The target is protein KilB from Streptomyces: MRSSVTAVIGTLLGSITTYGRQQRTARTRRTEVRTTTRQYEDTRQQLTTAVTDFIDAVGDHRMAACHCEGLRLLDGGGGPAWRDAKARSRTTCAAITAPLTTVTVLAPALAGVAAEAATATYALPGAPNTEALDTLREDAMAAWLRFIAAAEDAGHFGA

The starting design is a 65-residue minibinder: QLSVESVLELLDELIELFEEAYKNGESAEEAAKYLKDYASNSSGSEELPKLVEIFIAQMKSRYYN

Predicted complex (target, then binder):
């Protein structure tokens, strides 16, 4: 186990802050206006892409996790179909991280509803019975739809 | 104040820490404590601890369920 995670993170944060200030020293006045406009356009495109990726990743994971849990509740788990479904569920779960991070950093107003959508899918494993799984699936779908609606209202999803 | 790239790099390092704890047979609660303590002690931003908490929930879901 690595014992210096705190020191590494602190160094990264300090370096980023110092580096950011130094990057603005050269050719500042007129270049900053043009650069700022391009950065805004790039940031909006990055956010639009992240919102789309987030919606897809959460939807995919909800379906994969529900499938895996349905198999477990049917047969107790451990068989080859369950193992394949579990591996896929872990893959879809991991895929949420990057778009969730991008949405949270670039659109803090969406962060709460994004967190609700993501964590609702994380709650799907371990449902005690089919009725509980159905309730958790519906809760996850509702949270996912709330994120979609909020992203549409904010102008980051849908045309 | 935080950039997307710096947060993703941090989460990659936290993944390695969590996976090592899992491989060494540590409980979900032990693994989560390493990450929570790190976020609580080093953050000056409200967003980072919240992201780390959501990320811990994801890692528990992936590895311990």
């Amino acid at each position: 186990m690595r014992s210096s995670v705190t020191a590494v993170i602190g160094t990264l944060l300090g370096s980023i802050t110092t580096y950011g200030r130094q990057q603005r020293t050269a050719r500042t006045r007129r270049t900053e206006v043009r650069t700022t406009t391009r950065q805004y356009e790039d940031t909006r495109q990055q956010l639009t892409t992240a919102v789309t990726d987030f919606i897809d990743a959460v939807g995919d994971h909800r379906m994969a996790a529900c499938h895996c849990e349905g198999l477990r509740l049917l047969d107790g788990g451990g068989g080859p179909a369950w193992r394949d479904a579990k591996a896929r569920s872990r893959t879809t779960c991991a895929a949420i991280t990057a778009p969730l991070t991008t949405v949270t950093v670039l659109a803090p107003a969406l962060a709460g509803v994004a967190a609700e959508a993501a964590t609702a899918t994380y709650a799907l494993p371990g449902a005690p019975n089919t009725e509980a799984l159905d309730t958790l699936r519906e809760d996850a779908m509702a949270a996912w739809l709330r994120f979609i609606a909020a992203a549409e209202d904010a102008g980051h999803f849908g045309a | 104040q935080l950039s997307v790239e710096s947060v993703l790099e941090l989460l990659d390092e936290l993944i390695e820490l969590f996976e090592e704890a899992y491989k060494n047979g540590e409980s979900a609660e032990e693994a989560a404590k390493y990450l929570k303590d790190y976020a609580s002690n080093s953050s000056g931003s409200e967003e980072l601890p919240k992201l780390v908490e959501i990320f811990i929930a994801q890692m528990k879901s992936r590895y311990y369920n």

The site is a mostly helical surface between Lys86 and Pro125 of KilB, rich in threonine, alanine and other aliphatic residues. From the binder's first helix, Val4, Val7 and Leu8 cover the area around Thr101. From its third, Leu51, Ile54, Phe55 and Arg62 lie along the target, while Gln58 and Ser61 supply hydrogen bonds. Residues numbered 65 or lower are the binder's unless assigned to the target, and higher numbers are always KilB's. All structures and effects described here are computed predictions, with no binding measurements behind them.

What happens on changing tyrosine 34 to tryptophan, in the second helix? Predicted affinity falls sharply. Tyr34 has no stable contact with KilB, whereas the larger Trp34 reaches the target's Ile9. The binder moves, bringing Leu10 against the target's Ile16 and separating Leu51 from Thr101 and Phe55 from Thr97. The new ring may draw it toward a competing hydrophobic patch. The starting sequence remains the working design.

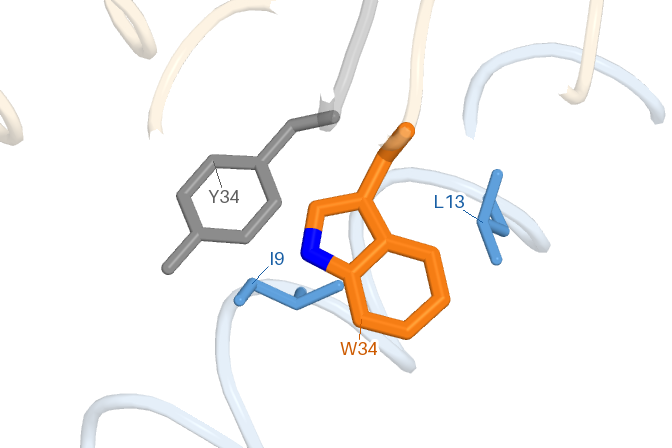
Tyrosine 34 to tryptophan near the target's Ile9 and Leu13, with the old binder overlaid on the new pose, the old side chain gray, the new one orange and target residues blue. Each close-up shows one of several predicted models, with close polar atoms joined by dashes; the text counts only contacts that most of the models share.

How does a candidate fare with serine 42 to leucine and arginine 62 to methionine? The pair is predicted to be advantageous and becomes the working design. Position 42, in a loop, stays off the target. In the third helix, Met62 keeps arginine's contacts with Cys93 and Ala94 and its backbone hydrogen bond to Arg90. Elsewhere, Leu51 gains Leu100, and Gln58 loses its hydrogen bond to Tyr122. An uncharged chain plausibly sits better beside the positive Arg90, though neither substitution is tested alone.

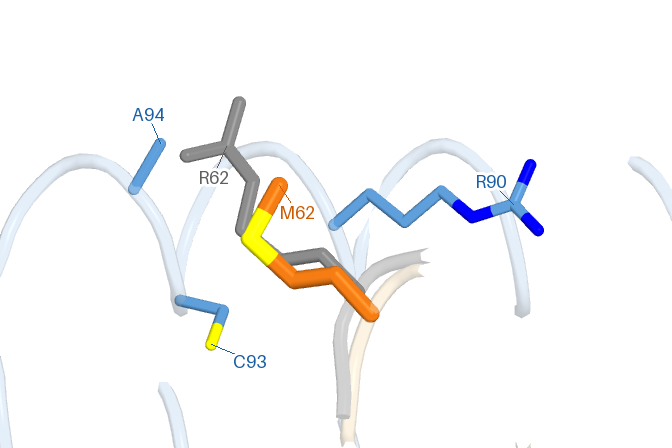
Arginine 62 to methionine beside the target's Arg90, Cys93 and Ala94.

What about leucine 2 to glycine together with leucine 8 to serine? This is predicted to be severely damaging. Leu2, in the opening loop, only grazes Val105, and glycine gives that up. Leu8 rests against Ala98 and Thr101, while serine merely brushes Thr101. The binder resettles, with Tyr34 meeting the target's Val5. Lost hydrophobic cover at position 8 is a likely cause, but the flexible glycine could contribute.

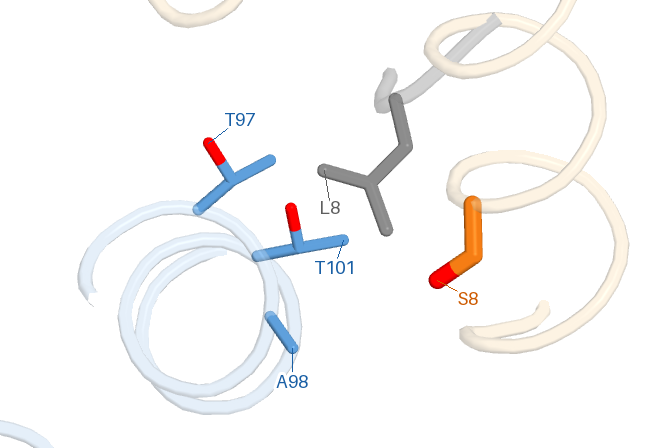
Leucine 8 to serine opposite the target's Thr97, Ala98 and Thr101.

What comes of phenylalanine 55 to methionine plus glutamine 58 to isoleucine? Predicted affinity falls steeply. In the working design, Phe55 leans on Thr97, and Gln58 fits against Cys93 and Tyr122 while hydrogen bonding to Thr97 and the Cys93 backbone. The candidate cannot be placed reliably on KilB, so its contacts are unknown. Isoleucine's side chain cannot make those hydrogen bonds, which may matter, as may the loss of the ring at 55.

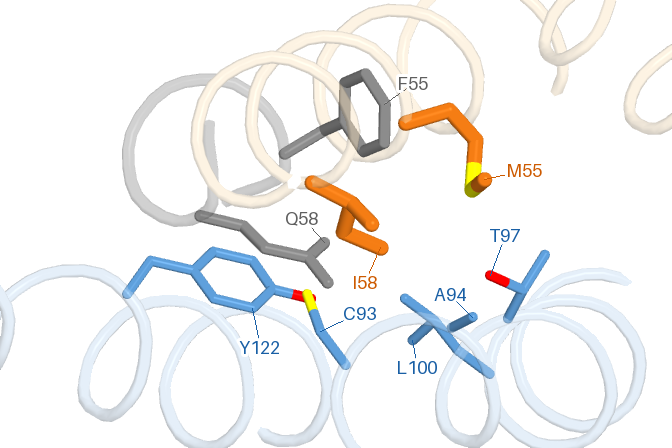
Glutamine 58 to isoleucine and phenylalanine 55 to methionine, with the target's Cys93, Thr97 and Tyr122.

Does changing isoleucine 15 to arginine, in the first helix, make a difference? Predicted affinity rises, and the substitution joins Leu42 and Met62 in the working design. Neither side chain engages KilB consistently, but the binder adjusts so that Leu8 also reaches Thr97. A charged residue may suit this position outside the interface better than a greasy one, although the contacts do not clearly explain the gain.

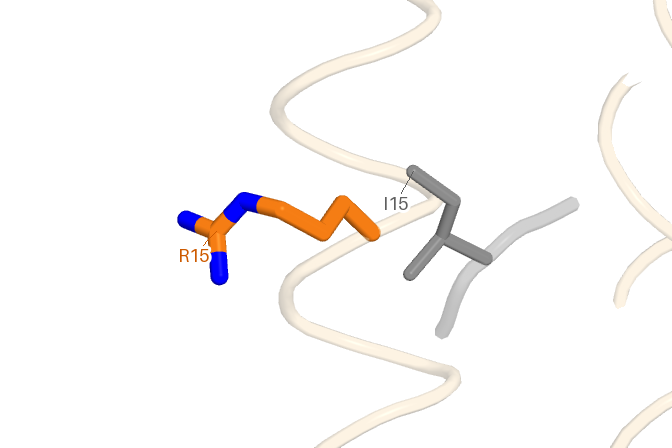
Isoleucine 15 to arginine, with no target residue near enough to draw.

What does serine 3 to threonine do in the opening loop? Predicted affinity holds about level, so the working design stays as it is. Unlike serine, the slightly larger threonine skims Val105. The binder also moves and Leu8 lets go of Thr97, suggesting that this contact is not decisive.

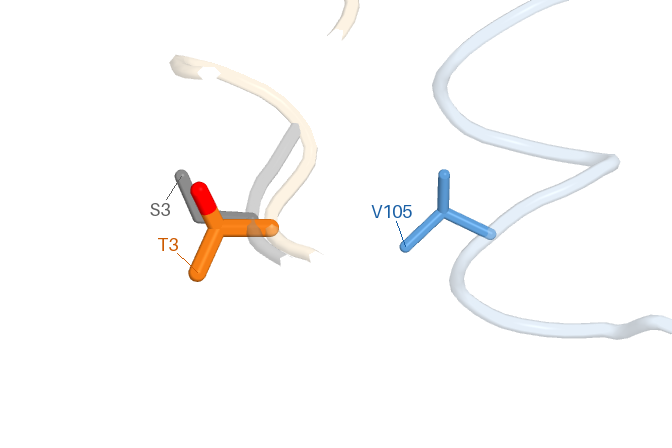
Serine 3 to threonine near the target's Val105.

And leucine 2 to isoleucine, next door? The swap is predicted to be tolerated, with no gain to carry forward. Both isomers make only glancing contact with Val105, so the branching of the side chain probably matters little.

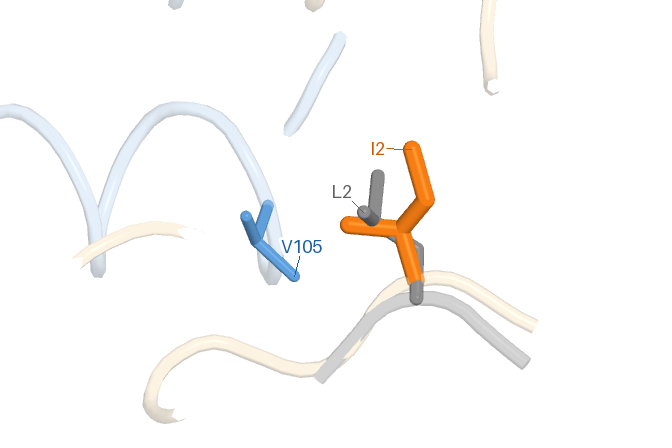
Leucine 2 to isoleucine beside the target's Val105.

How does the design respond to tyrosine 38 to lysine, in the second helix? There is little change in predicted affinity. Neither the ring nor the charged chain holds a contact with KilB. A repositioning brings Met62 against Arg90 without evident benefit.

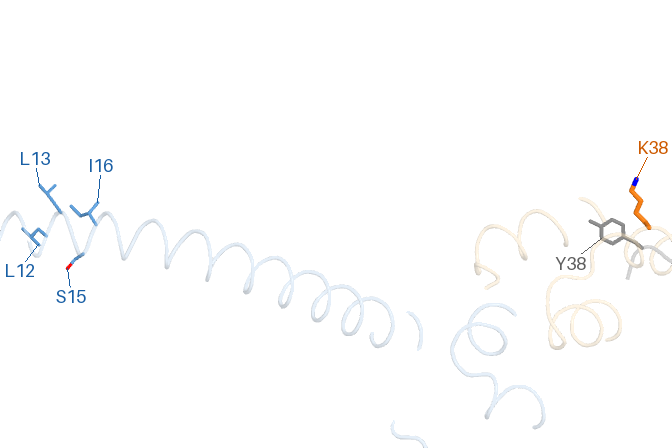
Tyrosine 38 to lysine, with the target's Leu12, Leu13, Ser15 and Ile16.

What if a charge in the first helix is reversed, with glutamate 20 to lysine? The reversal is predicted to be neutral. Both residues lie away from the target, which probably leaves either charge with little influence on the interface.

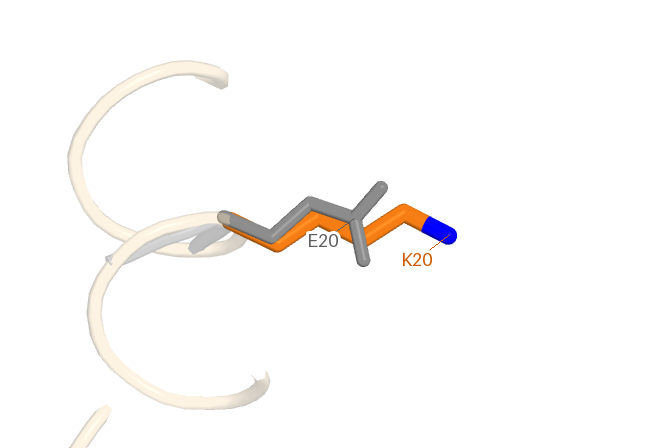
Glutamate 20 to lysine, with the old binder overlaid on the new pose and no target residue close enough to show.

What follows from glutamate 16 to lysine and proline 49 to lysine, in the first and third helices? Predicted affinity stays much the same. Neither position engages KilB before or after, yet the binder's tail rearranges. Met62 and Tyr63 meet Arg90, Met62 leaves Ala94, and the backbone hydrogen bond to Lys86 passes to Tyr64 from Asn65, which also leaves Pro125. These exchanges appear to cancel out.

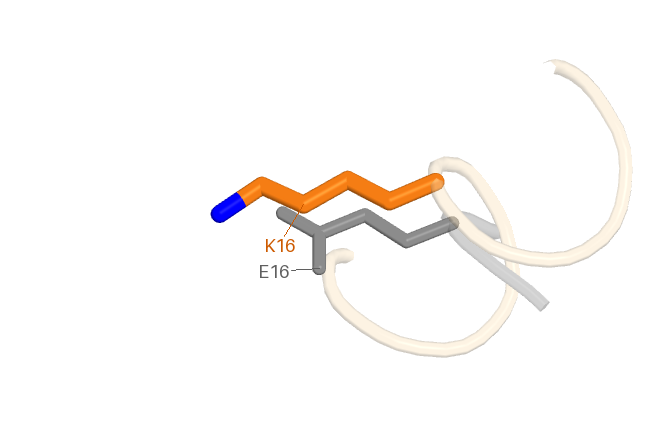
Glutamate 16 to lysine, with no target residue within drawing range.

How do glutamate 47 to threonine and phenylalanine 55 to histidine play out in the third helix? Together they are predicted to be tolerated. Glu47 lies against Thr104 and Pro108, whereas the shorter threonine just reaches Thr104. Histidine keeps only a light touch on Thr97, and Leu51 loses Leu100. A smaller, more polar ring at 55 may still fill enough space, but the pair is not kept.

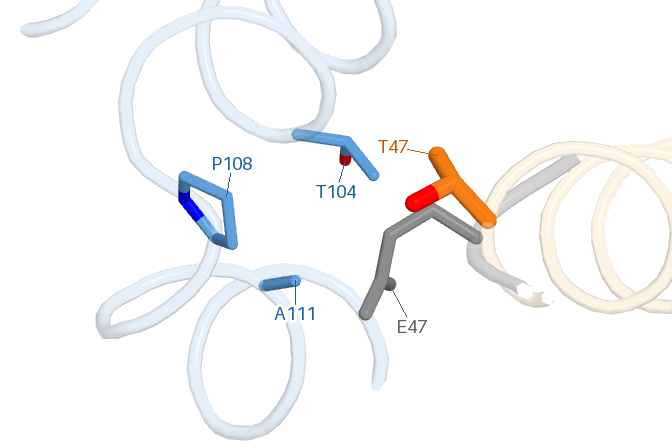
Glutamate 47 to threonine near the target's Thr104, Pro108 and Ala111.

What is the effect of alanine 57 to isoleucine, further along that helix? Predicted affinity hardly moves. Alanine scarcely reaches Tyr122, while isoleucine settles against it as the binder readjusts. There seems to be room for bulk here, though filling it brings no clear reward.

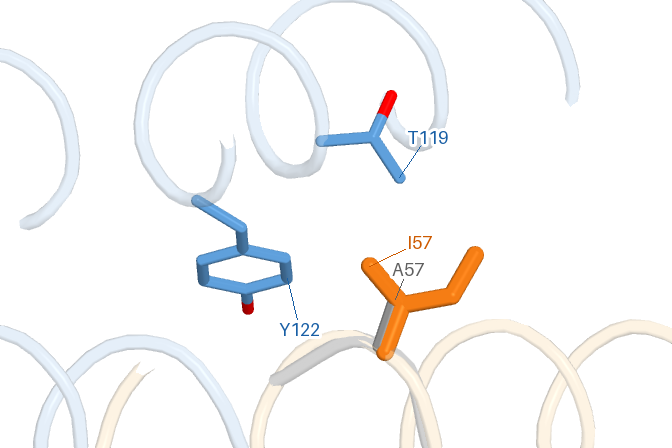
Alanine 57 to isoleucine beside the target's Thr119 and Tyr122.

Where does alanine 21 to glycine, combined with tyrosine 38 to glutamate, leave the design? Its predicted affinity is essentially unchanged. These positions, in the first and second helices, have no lasting target contact in either form. As the binder moves, Met62 gains Arg90, Glu47 and Leu51 part from Thr104, and Ile54 parts from Thr119. The contacts do not explain why those losses cost so little.

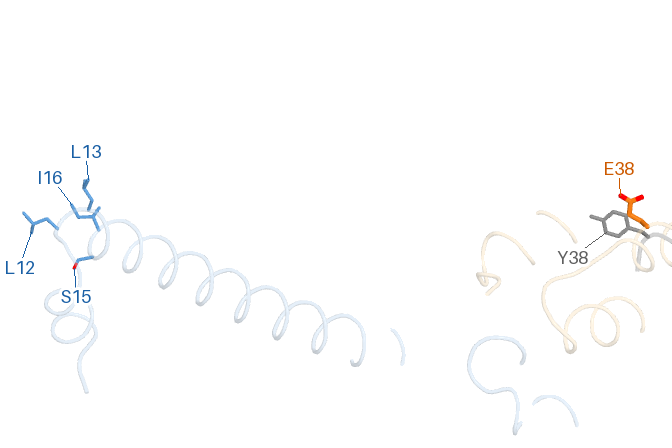
Tyrosine 38 to glutamate, with the target's Leu12, Leu13, Ser15 and Ile16.

What happens when glutamate 5 to proline accompanies proline 49 to lysine? The candidate is predicted to bind about as well as the working design. Both positions stay clear of KilB, and proline is often accepted near the start of a helix, as here. Met62 and Tyr63 again meet Arg90 and Tyr64 takes over the bond to Lys86, while Asn65 leaves Pro125 and Leu8 leaves Thr97. Since both Lys49 candidates show this tail arrangement, that substitution may be its source.

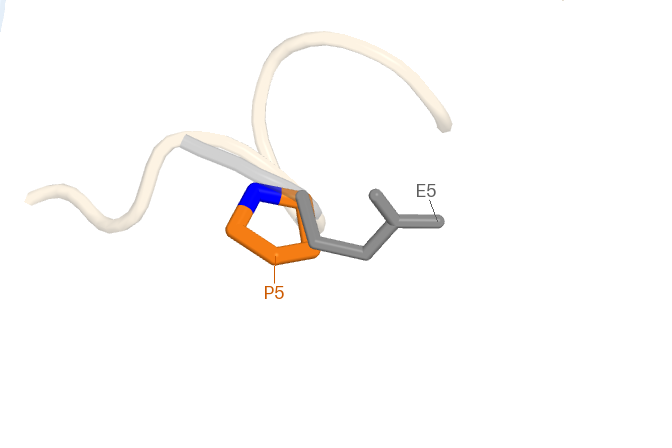
Glutamate 5 to proline, with no target residue close enough to appear.

Does pairing leucine 2 to isoleucine with glutamate 47 to threonine alter the picture? The combination is predicted to be neutral. With the binder repositioned, Ile2 sits more fully against Val105 than leucine does. Thr47 gives up Pro108 and most of the contact with Thr104, and Leu51 loses Leu100. This edge of the site appears forgiving.

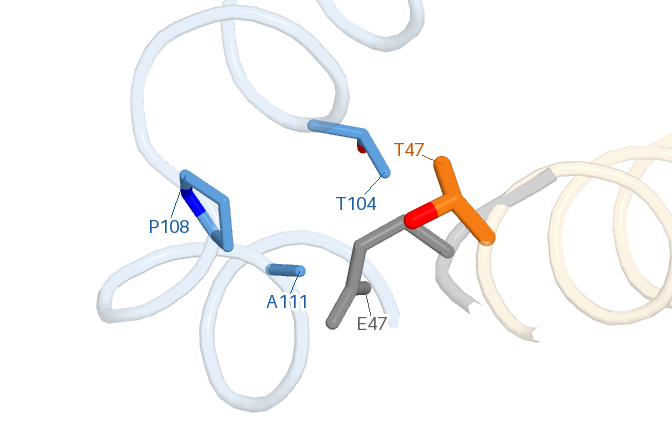
Glutamate 47 to threonine opposite the target's Thr104, Pro108 and Ala111.

What does phenylalanine 55 to serine do? Predicted affinity falls, and the candidate is set aside. Serine no longer holds the contact with Thr97, the binder shifts, and Met62 comes away from Ala94. Since histidine is tolerated here alongside Thr47, the likelier problem is lost bulk rather than polarity alone.

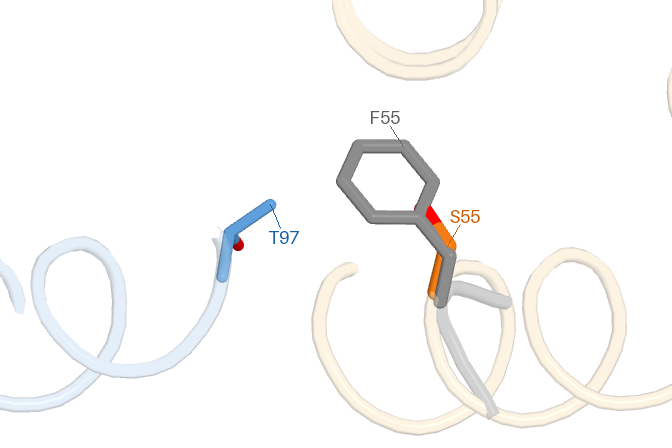
Phenylalanine 55 to serine facing the target's Thr97.

How does glutamate 47 to threonine behave by itself? It is predicted to be tolerated. Once more the contacts with Thr104 and Pro108 dwindle to a brush with Thr104, and Leu51 slips off Leu100 as the binder moves. This agrees with the paired candidates and suggests that those contacts are dispensable.

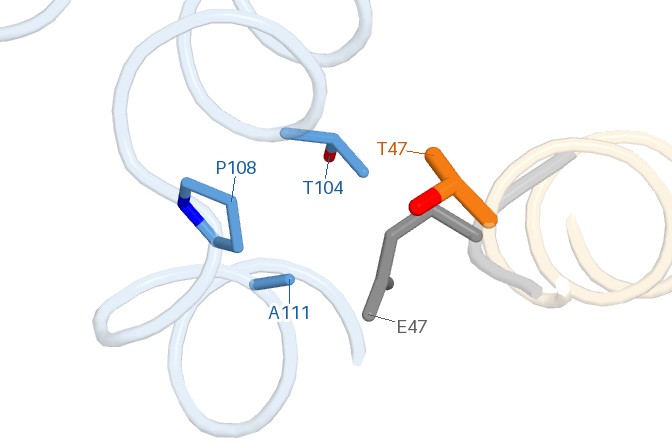
Glutamate 47 to threonine, shown with the target's Thr104, Pro108 and Ala111.

What about lysine 50 to phenylalanine, in the third helix? Predicted affinity remains about where it was. Lysine has no settled partner on KilB, whereas the ring lies across Thr104, Ala111 and Ala115. The binder moves and Leu51 loses Leu100, so the added packing may be offset by a poorer fit nearby. The substitution is not kept.

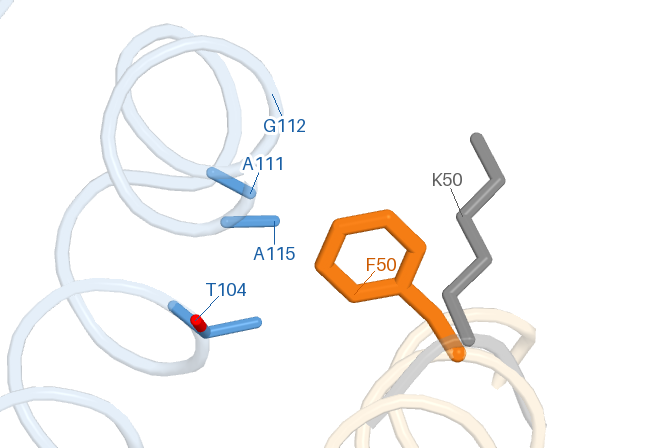
Lysine 50 to phenylalanine beside the target's Thr104, Ala111, Gly112 and Ala115.

The best design overall carries serine 42 to leucine, arginine 62 to methionine and isoleucine 15 to arginine. Its predicted affinity is far above that of the start, and its interface is modelled with confidence.

Its sequence is: QLSVESVLELLDELRELFEEAYKNGESAEEAAKYLKDYASNLSGSEELPKLVEIFIAQMKSMYYN

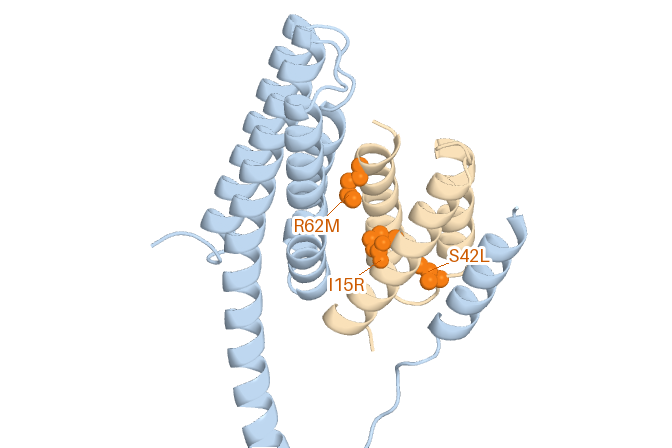
The final complex, with KilB pale blue, the binder pale orange and the substituted side chains Arg15, Leu42 and Met62 as orange spheres.

Against this surface of KilB, the predictions favor hydrophobic side chains from two helices, joined by well-placed hydrogen bonds. Val4, Val7 and Leu8 cover the stretch from Thr97 to Leu106, Leu51 meets Thr101 and Thr104, and Ile54 meets Ala115 and Thr119. Position 55 does best with a ring over Thr97. The polar Gln58 bonds to Cys93 and Thr97, and Ser61 to Tyr122. The roles of Val4, Val7, Leu51, Ile54 and Ser61 rest on modelled contacts alone, since none is substituted.

The predictions also favor uncharged Met62 near Arg90, at least together with Leu42, and arginine over isoleucine at position 15, outside the interface. Extra hydrophobic contact at 50 or 57 adds little. They argue against serine at 55, shrinking Leu2 and Leu8 together, combining methionine at 55 with isoleucine at 58, and placing tryptophan at 34, where it may pull the binder out of register with its site.